# Designing a Minibinder for a ChrR-like Cupin

The target is a bacterial ChrR-like cupin domain-containing protein.

Target sequence: MPWGTFLVPQTGAELPSKSLFSDPDTGMQVMMLRYAAGFTNTWHTHPHAHGMYVLDGVLNTHRGQYGPGNFVWFPEGGWMEHGATADNDVTFLFITNKPFGIVYASEDDQPYPMFDA

Starting binder sequence: SDDEVELELEDGSVLEIDLSDFFGGGKKSISAPAMSSKNFKKLVKVLKENADKDDKSQQALIRALEFVAENLPELVELAKQ

Modelled complex:
Amino acid sequence: MPWGTFLVPQTGAELPSKSLFSDPDTGMQVMMLRYAAGFTNTWHTHPHAHGMYVLDGVLNTHRGQYGPGNFVWFPEGGWMEHGATADNDVTFLFITNKPFGIVYASEDDQPYPMFDA
Amino acid sequence: SDDEVELELEDGSVLEIDLSDFFGGGKKSISAPAMSSKNFKKLVKVLKENADKDDKSQQALIRALEFVAENLPELVELAKQ
């Protein structure tokens, strides 16, 4: 299965992606995504919860770094920041059960108050 | 909390899971230690046992997690391409 592209319209980021499993009735999806070395998906929130299962590389987050085999769950409406490390790509599964959405913090604003990261 | 359940990990340690974080209403991020497929499968089982059978979004989550648990070796290999 070749890599496709997941476009984040708010930032113009183009993330390598594979659509693996989905249900359009609920918006559920399991998608493989890759953050290139040095990429940070800056402070953002989703109107849905989601999981990230790290398959290769290290996921760098506001809560810590997670290597392969780690599963991290982000509840609906929480603010978060995550990316790859400076030197290596990270490949992970993006897992959600509702239609995708994303809102980024403004560049001119301070980061929103943290939830228990 | 009445929504909290315990997950015993492969090494015998116990992780406390707040179901509302997965099913709605919670605001805490949850991370687990580095997991073998056994530990992830245990998480999926606990979530499945506690999901509302009439809630389409919760059931869709369970289907998504079962897909991952059942296909981990193939997904790991796919990630290396």
């Amino acid at each position: 299965m070749p890599w496709g592209t997941f476009l984040v319209p708010q930032t113009g980021a183009e993330l390598p992606s594979k659509s693996l499993f989905s249900d359009p009735d609920t918006g559920m999806q399991v998608m493989m995504l890759r953050y290139a070395a040095g990429f940070t998906n800056t402070w953002h929130t989703h109107p849905h919860a989601h999981g990230m299962y790290v398959l290769d590389g290290v996921l760098n987050t506001h809560r810590g770094q997670y290597g392969p085999g780690n599963f991290v769950w982000f509840p609906e409406g929480g603010w978060m920041e995550h990316g790859a490390t400076a030197d290596n790509d990270v490949t992970f599964l993006f897992i959600t059960n509702k239609p995708f959405g994303i809102v980024y913090a403004s560049e001119d604003d301070q980061p929103y108050p943290m939830f228990d990261a | 909390s009445d929504d909290e359940v315990e997950l015993e990990l492969e090494d015998g340690s116990v992780l406390e899971i707040d179901l509302s974080d997965f099913f709605g209403g919670g605001k805490k991020s949850i991370s687990a230690p580095a997991m073998s497929s056994k530990n992830f499968k245990k998480l999926v089982k606990v979530l499945k046992e506690n999901a509302d059978k009439d809630d389409k979004s919760q059931q869709a989550l369970i289907r998504a997690l079962e897909f991952v648990a059942e296909n981990l070796p193939e997904l790991v290999e796919l990630a290396k391409q």

All structures and binding outcomes here come from computer predictions, and none is measured.

## The edge strand and the third helix

Round 1 mutates the binder's alanine 32 to lysine and lysine 56 to proline. The complex is predicted to be about as stable as with the starting design, our reference. Before and after, these positions only graze the target, near Phe71 and Thr26 respectively. The reference changes only when a variant improves on it, so neither mutation is kept.

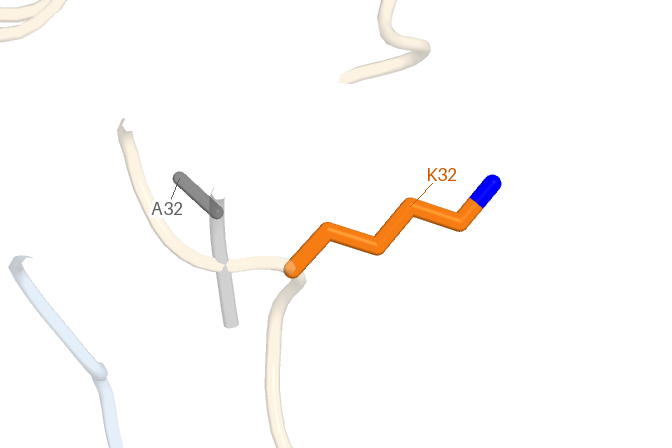
Alanine 32 to lysine, with no target residue near enough to draw; close-ups show old side chains in gray, new ones in orange and target residues in blue. Only one of the repeated predictions is pictured each time, with dashes for its possible hydrogen bonds; the text follows the consensus of the predictions, so the two can differ.

Round 2 changes lysine 28 to asparagine and alanine 79 to glutamine. Predicted recognition of the target matches the reference. Loop position 28 has little contact to lose. Gln79, ending the third helix, gives up the target's Thr91 but keeps Met32, Leu55 and a backbone hydrogen bond to Arg34.

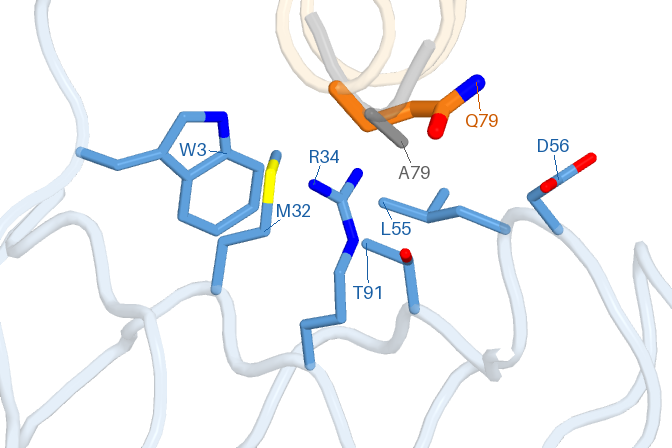
Alanine 79 to glutamine, with target Met32, Arg34, Leu55 and Thr91.

In round 3, phenylalanine 22 to tryptophan, leucine 43 to methionine and alanine 60 to arginine together compromise predicted affinity. Trp22 adds the target's Phe71 and Asn97 to its Trp73 contact, and Met43 stays against Phe71. Arg60 forms a salt bridge with target Asp23, while the binder's Arg63 loses its own. The new bridge may merely replace the old, but the contacts do not identify the cause of the decline.

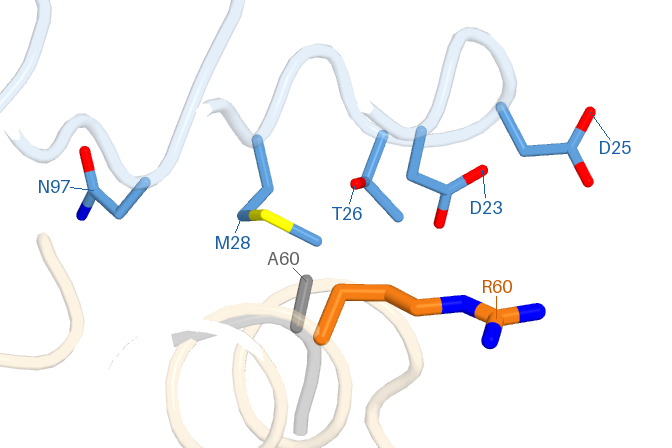
Alanine 60 to arginine, with target Asp23, Thr26 and Met28.

## The hydrophobic face and its margins

Round 4 takes phenylalanine 67 to glutamate and leucine 75 to methionine, and the modelled complex is about equally stable. Glu67 retains the target's Phe21 but loses Leu20 and Val30. Flexible Met75 reaches beyond Leu93 to Leu20 and Phe21, so one position may cover what the other vacates.

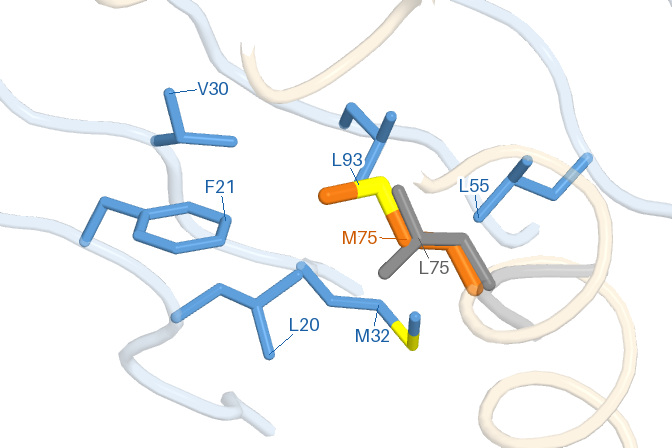
Leucine 75 to methionine, with target Leu20, Phe21 and Leu93.

In round 5, with leucine 75 to phenylalanine and leucine 78 to phenylalanine, predicted recognition stays level with the reference. Phe75 spreads from the target's Leu93 onto Leu20, Met32 and Leu55, while Phe78 holds Met32 and loses Lys18. An aromatic ring seems to fit this greasy patch, though the pair brings no net gain.

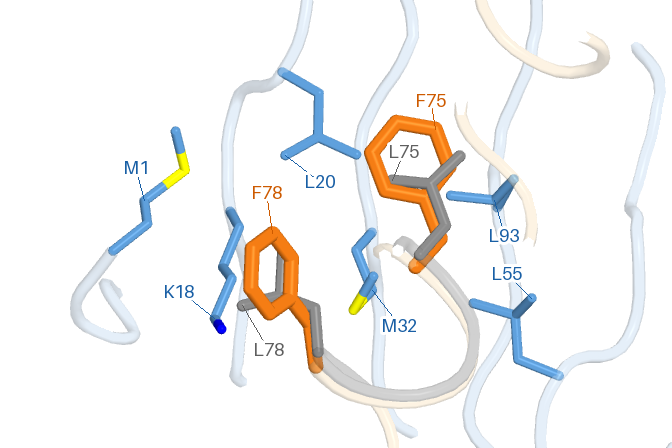
Leucine 75 and leucine 78 to phenylalanine, with target Lys18, Leu20, Met32, Leu55 and Leu93.

Round 6 combines alanine 34 to proline, glutamine 58 to alanine and glutamate 70 to aspartate, which spare predicted affinity. In the edge strand, Pro34 trades a backbone hydrogen bond to the target's Asn70 for contact with Tyr66 and Asn70. Helix positions 58 and 70 contribute little contact in either form.

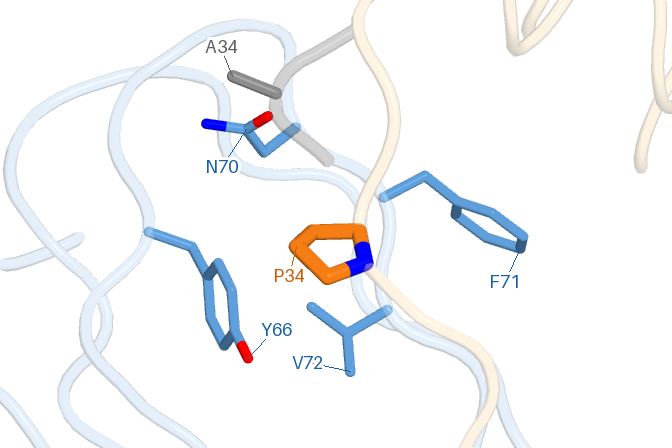
Alanine 34 to proline, with the old binder superimposed, beside target Tyr66 and Asn70.

Following isoleucine 30 to serine and alanine 32 to valine in round 7, computed stability is essentially unchanged. Ser30 preserves the backbone pairing with target Trp73, a bond that needs no particular side chain. Valine suits strands, and Val32 gains a backbone bond to target Phe71, without evident benefit.

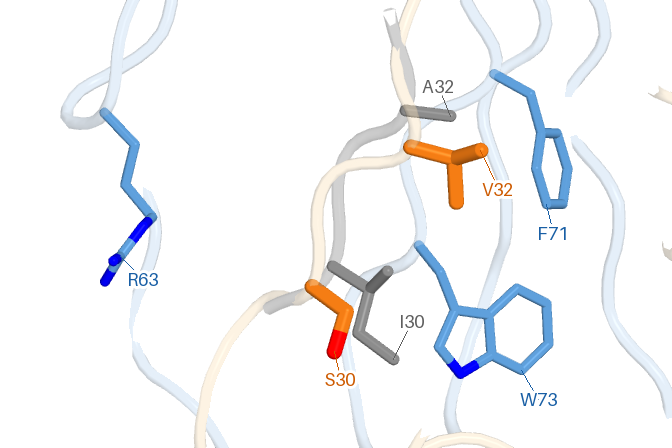
Isoleucine 30 to serine and alanine 32 to valine, with target Phe71 and Trp73.

Round 8 introduces serine 29 to leucine, alanine 64 to aspartate and leucine 75 to glutamate. Predicted recognition is far poorer than in the reference. Leu29 moves from the target's Arg63 to Phe115. Asp64 still meets Met28 and gains a hydrogen bond to Thr26, but sits near the like-charged Asp23. Glu75 abandons Leu93. Charge repulsion and lost hydrophobic contact are both plausible causes, and this round cannot separate them.

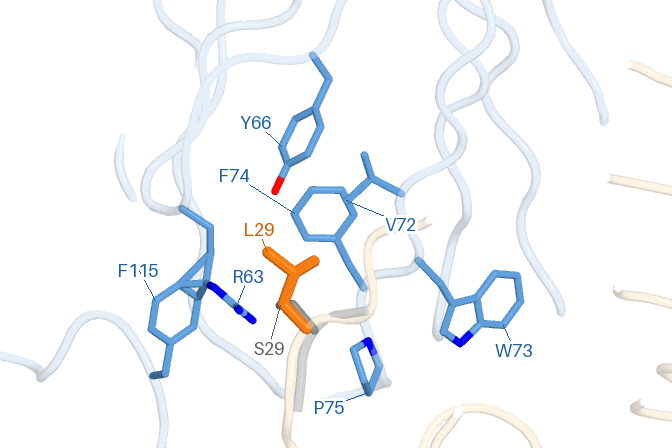
Serine 29 to leucine, with target Arg63 and Phe115.

In round 9, leucine 65 to tyrosine and leucine 78 to tyrosine leave predicted affinity about the same. Tyr65 keeps the target's Phe71 but loses Ile95, and Tyr78 keeps Met32 but loses Lys18. These larger side chains do not make broader contact.

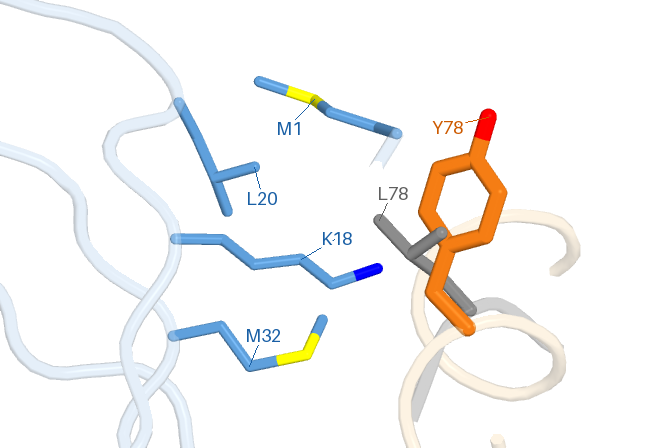
Leucine 78 to tyrosine, with target Lys18 and Met32.

Round 10 changes isoleucine 30 to glutamate, alanine 64 to leucine and phenylalanine 67 to leucine. The complex is predicted to be similarly stable. Glu30 loses the backbone bond to target Trp73, and Leu67 retains only Phe21. Leu64 extends from Met28 to neighbours including Phe21 and Val30. Position 64 evidently has room, which suggests that charge matters more than size for the aspartate in round 8.

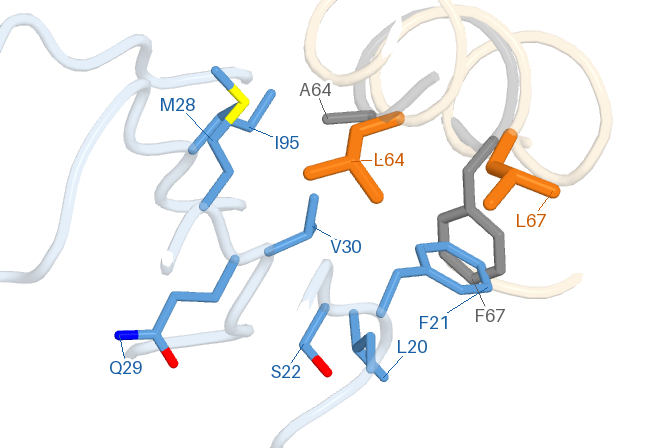
Alanine 64 to leucine and phenylalanine 67 to leucine, with target Leu20, Phe21, Met28 and Val30.

## Aromatic surfaces and their polar neighbours

In round 11, the variant with serine 31 to aspartate and leucine 43 to glutamate is predicted to recognize the target less well. Asp31 leaves the target's Tyr66 for a salt bridge with Arg63. Glu43, in the second helix, loses leucine's contact with Phe71. An exposed ion pair may be poor compensation for uncovering an aromatic ring, although either mutation could be responsible.

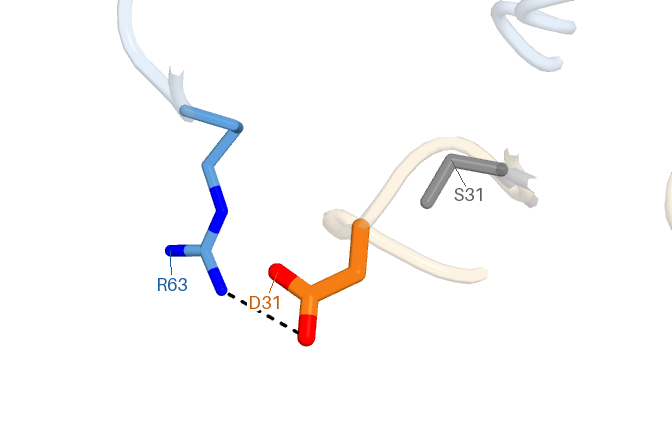
Serine 31 to aspartate, with the old binder superimposed, beside target Arg63.

Round 12 brings glutamine 58 to isoleucine, arginine 63 to glutamate and leucine 78 to phenylalanine, with little effect on expected affinity. Position 58 still just brushes the target's Asn97, and Phe78 again keeps Met32. Glu63 replaces the salt bridge to target Asp23 with a like-charge encounter. That bridge therefore looks dispensable, and acid near Asp23 is not always costly.

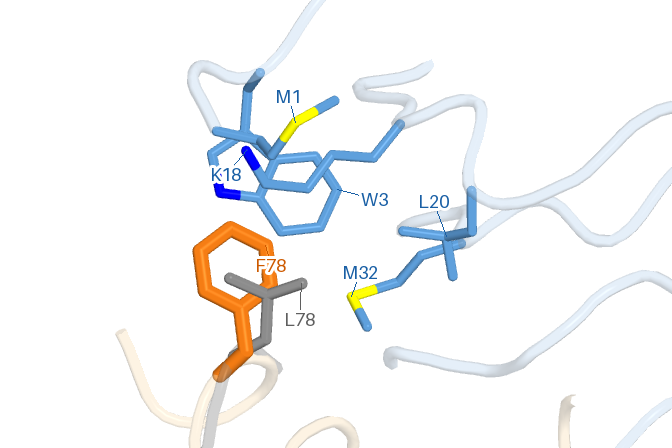
Leucine 78 to phenylalanine, with target Lys18 and Met32.

Following serine 29 to lysine, alanine 34 to proline and glutamate 49 to lysine in round 13, predicted stability is comparable to the reference. Lys29 shifts from the target's Arg63 to Gly77, and Pro34 again trades its Asn70 bond for contact with Tyr66. Position 49 stays off the interface, which probably explains why its charge can reverse.

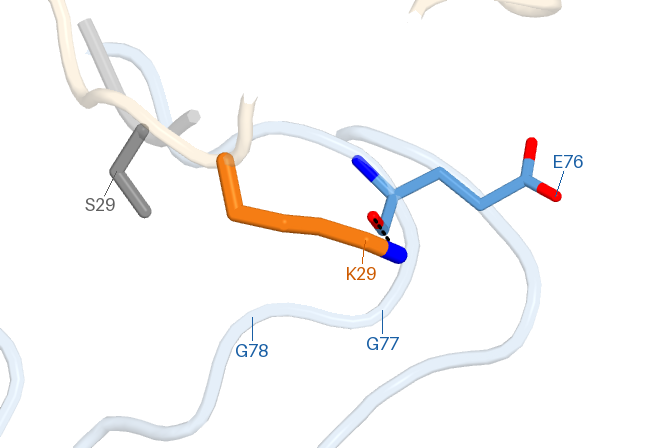
Serine 29 to lysine, with the old binder superimposed, beside target Glu76, Gly77 and Gly78.

Round 14 mutates leucine 61 to glutamate and valine 68 to tryptophan, and predicted recognition falls below the reference. Glu61 stays by the target's Trp73 and Asn97, adding a hydrogen bond to Trp73. Trp68 keeps Leu93 and Ile95 and exchanges Val30 for Tyr53 and Phe71. The whole binder shifts, and its Asp21 loses target Trp73 and Pro75. A bulky ring or a partly buried charge may be displacing it.

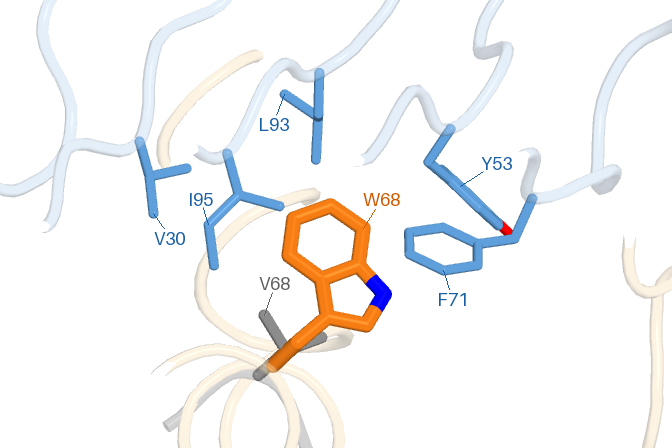
Valine 68 to tryptophan, with the old binder superimposed, among target Val30, Tyr53, Phe71, Leu93 and Ile95.

In round 15, serine 29 to threonine, alanine 34 to proline and alanine 79 to glutamine preserve predicted affinity. Thr29 leaves the target's Arg63 and only skims the loop around Pro75. Pro34 rests against Tyr66, Asn70 and Val72, and Gln79 swaps Thr91 for Asp56 while keeping its Arg34 bond. These margins appear tolerant, and the starting design remains the reference.

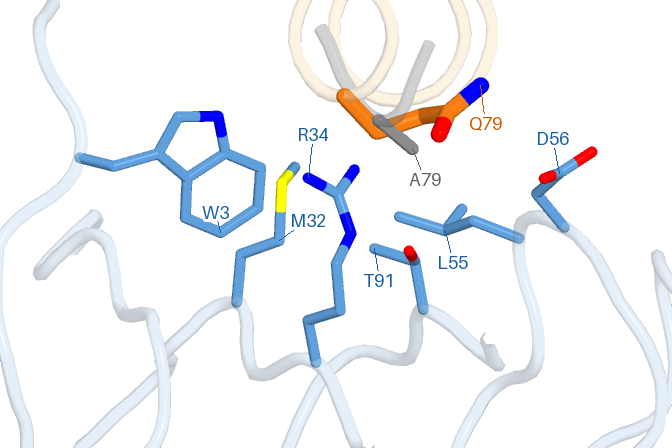
Alanine 79 to glutamine, with target Met32, Arg34, Leu55, Asp56 and Thr91.

## Strand pairing and helix packing

Following serine 31 to methionine, proline 33 to alanine and alanine 34 to proline in round 16, the complex is predicted to be more stable. Met31 leaves the target's Tyr66 to lie against Phe71 and Trp73, pairing with the Trp73 backbone. Ala33 pairs with the Phe71 backbone, plausibly because it has the amide hydrogen that proline lacks. Pro34 loses the Asn70 bond and makes only faint contact. Since Pro34 appears in earlier variants without benefit, positions 31 and 33 are the likelier contributors, though neither is isolated. All three mutations enter the new reference.

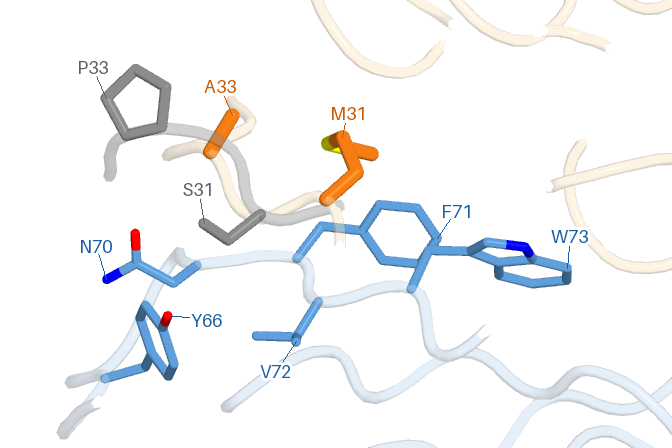
Serine 31 to methionine and proline 33 to alanine, with target Tyr66, Phe71 and Trp73.

Round 17 adds phenylalanine 40 to leucine and serine 57 to isoleucine, and predicted recognition improves over that reference. Leu40, in the second helix, contacts the target's Tyr53 where phenylalanine contacts Phe71, and the binder's Leu65 regains Phe71. Ile57 gives up a backbone hydrogen bond to target Asn97 but nestles against Thr26, Asn97 and Lys98. Its branched hydrocarbon may fill this rim better than serine, though the credit cannot be divided. Both mutations carry forward.

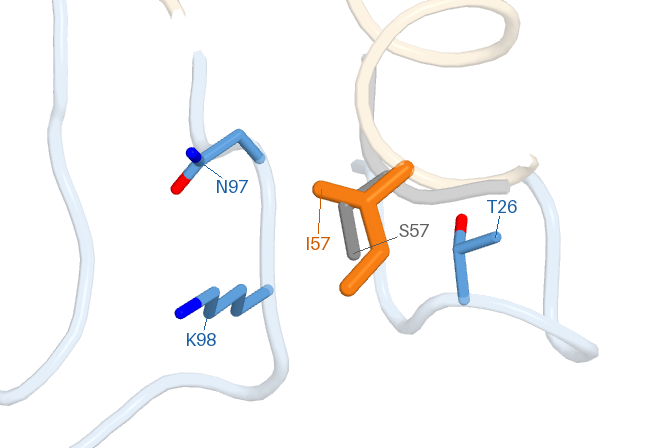
Serine 57 to isoleucine, with target Thr26, Asn97 and Lys98.

In round 18, alanine 60 to valine and leucine 75 to aspartate severely compromise predicted affinity. Val60 keeps alanine's target partners, Asp23, Thr26 and Met28, whereas Asp75 loses Leu20 and Leu93. As in round 8, an acid at 75 withdraws from a hydrophobic patch, making it the leading suspect, although valine may contribute. Neither mutation is kept.

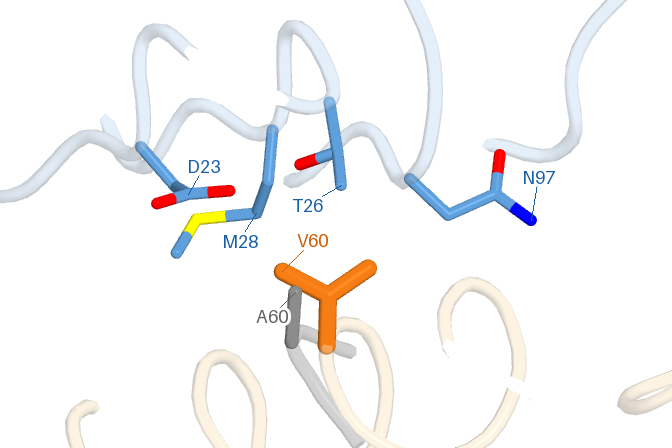
Alanine 60 to valine, with target Asp23, Thr26 and Met28.

## The complete interface

The best design comes from round 17 and carries Met31, Ala33, Pro34, Leu40 and Ile57. Its interface is predicted with confidence and is expected to bind better than that of the starting design.

Final binder sequence: SDDEVELELEDGSVLEIDLSDFFGGGKKSIMAAPMSSKNLKKLVKVLKENADKDDKIQQALIRALEFVAENLPELVELAKQ

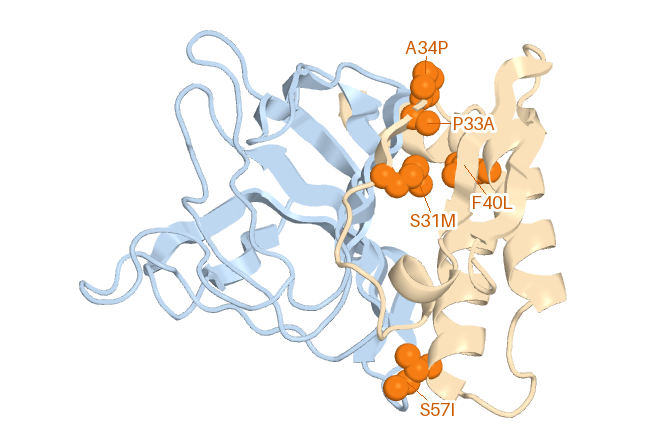
The final complex, with the target pale blue, the binder pale orange and side chains that differ from the start as orange spheres.

The predictions favor a binder that pairs a strand with the target's Phe71 and Trp73 and covers those rings with hydrophobic side chains. Methionine at 31 and an available backbone amide at 33 suit this arrangement, supported by Phe22 and Leu43, with Leu40 against target Tyr53.

Along the third helix, they favor nonpolar residues: isoleucine at 57 by the target's Thr26 and Lys98, alanine at 60 by Met28, leucine at 61 by Trp73, and valine at 68 by Leu93 and Ile95. Position 64 accepts alanine or leucine, and position 75 accepts leucine, methionine or phenylalanine against Leu20 and Leu93. Positions 29, 58, 78 and 79 appear more permissive.

Above all, the predictions argue against an acid at 75. Acids at 31, 43, 61 and 64, and larger residues at 60 and 68, also merit caution, though each is seen only alongside other mutations. Backbone pairing and well-fitted hydrophobic contact appear to serve this target better than added salt bridges.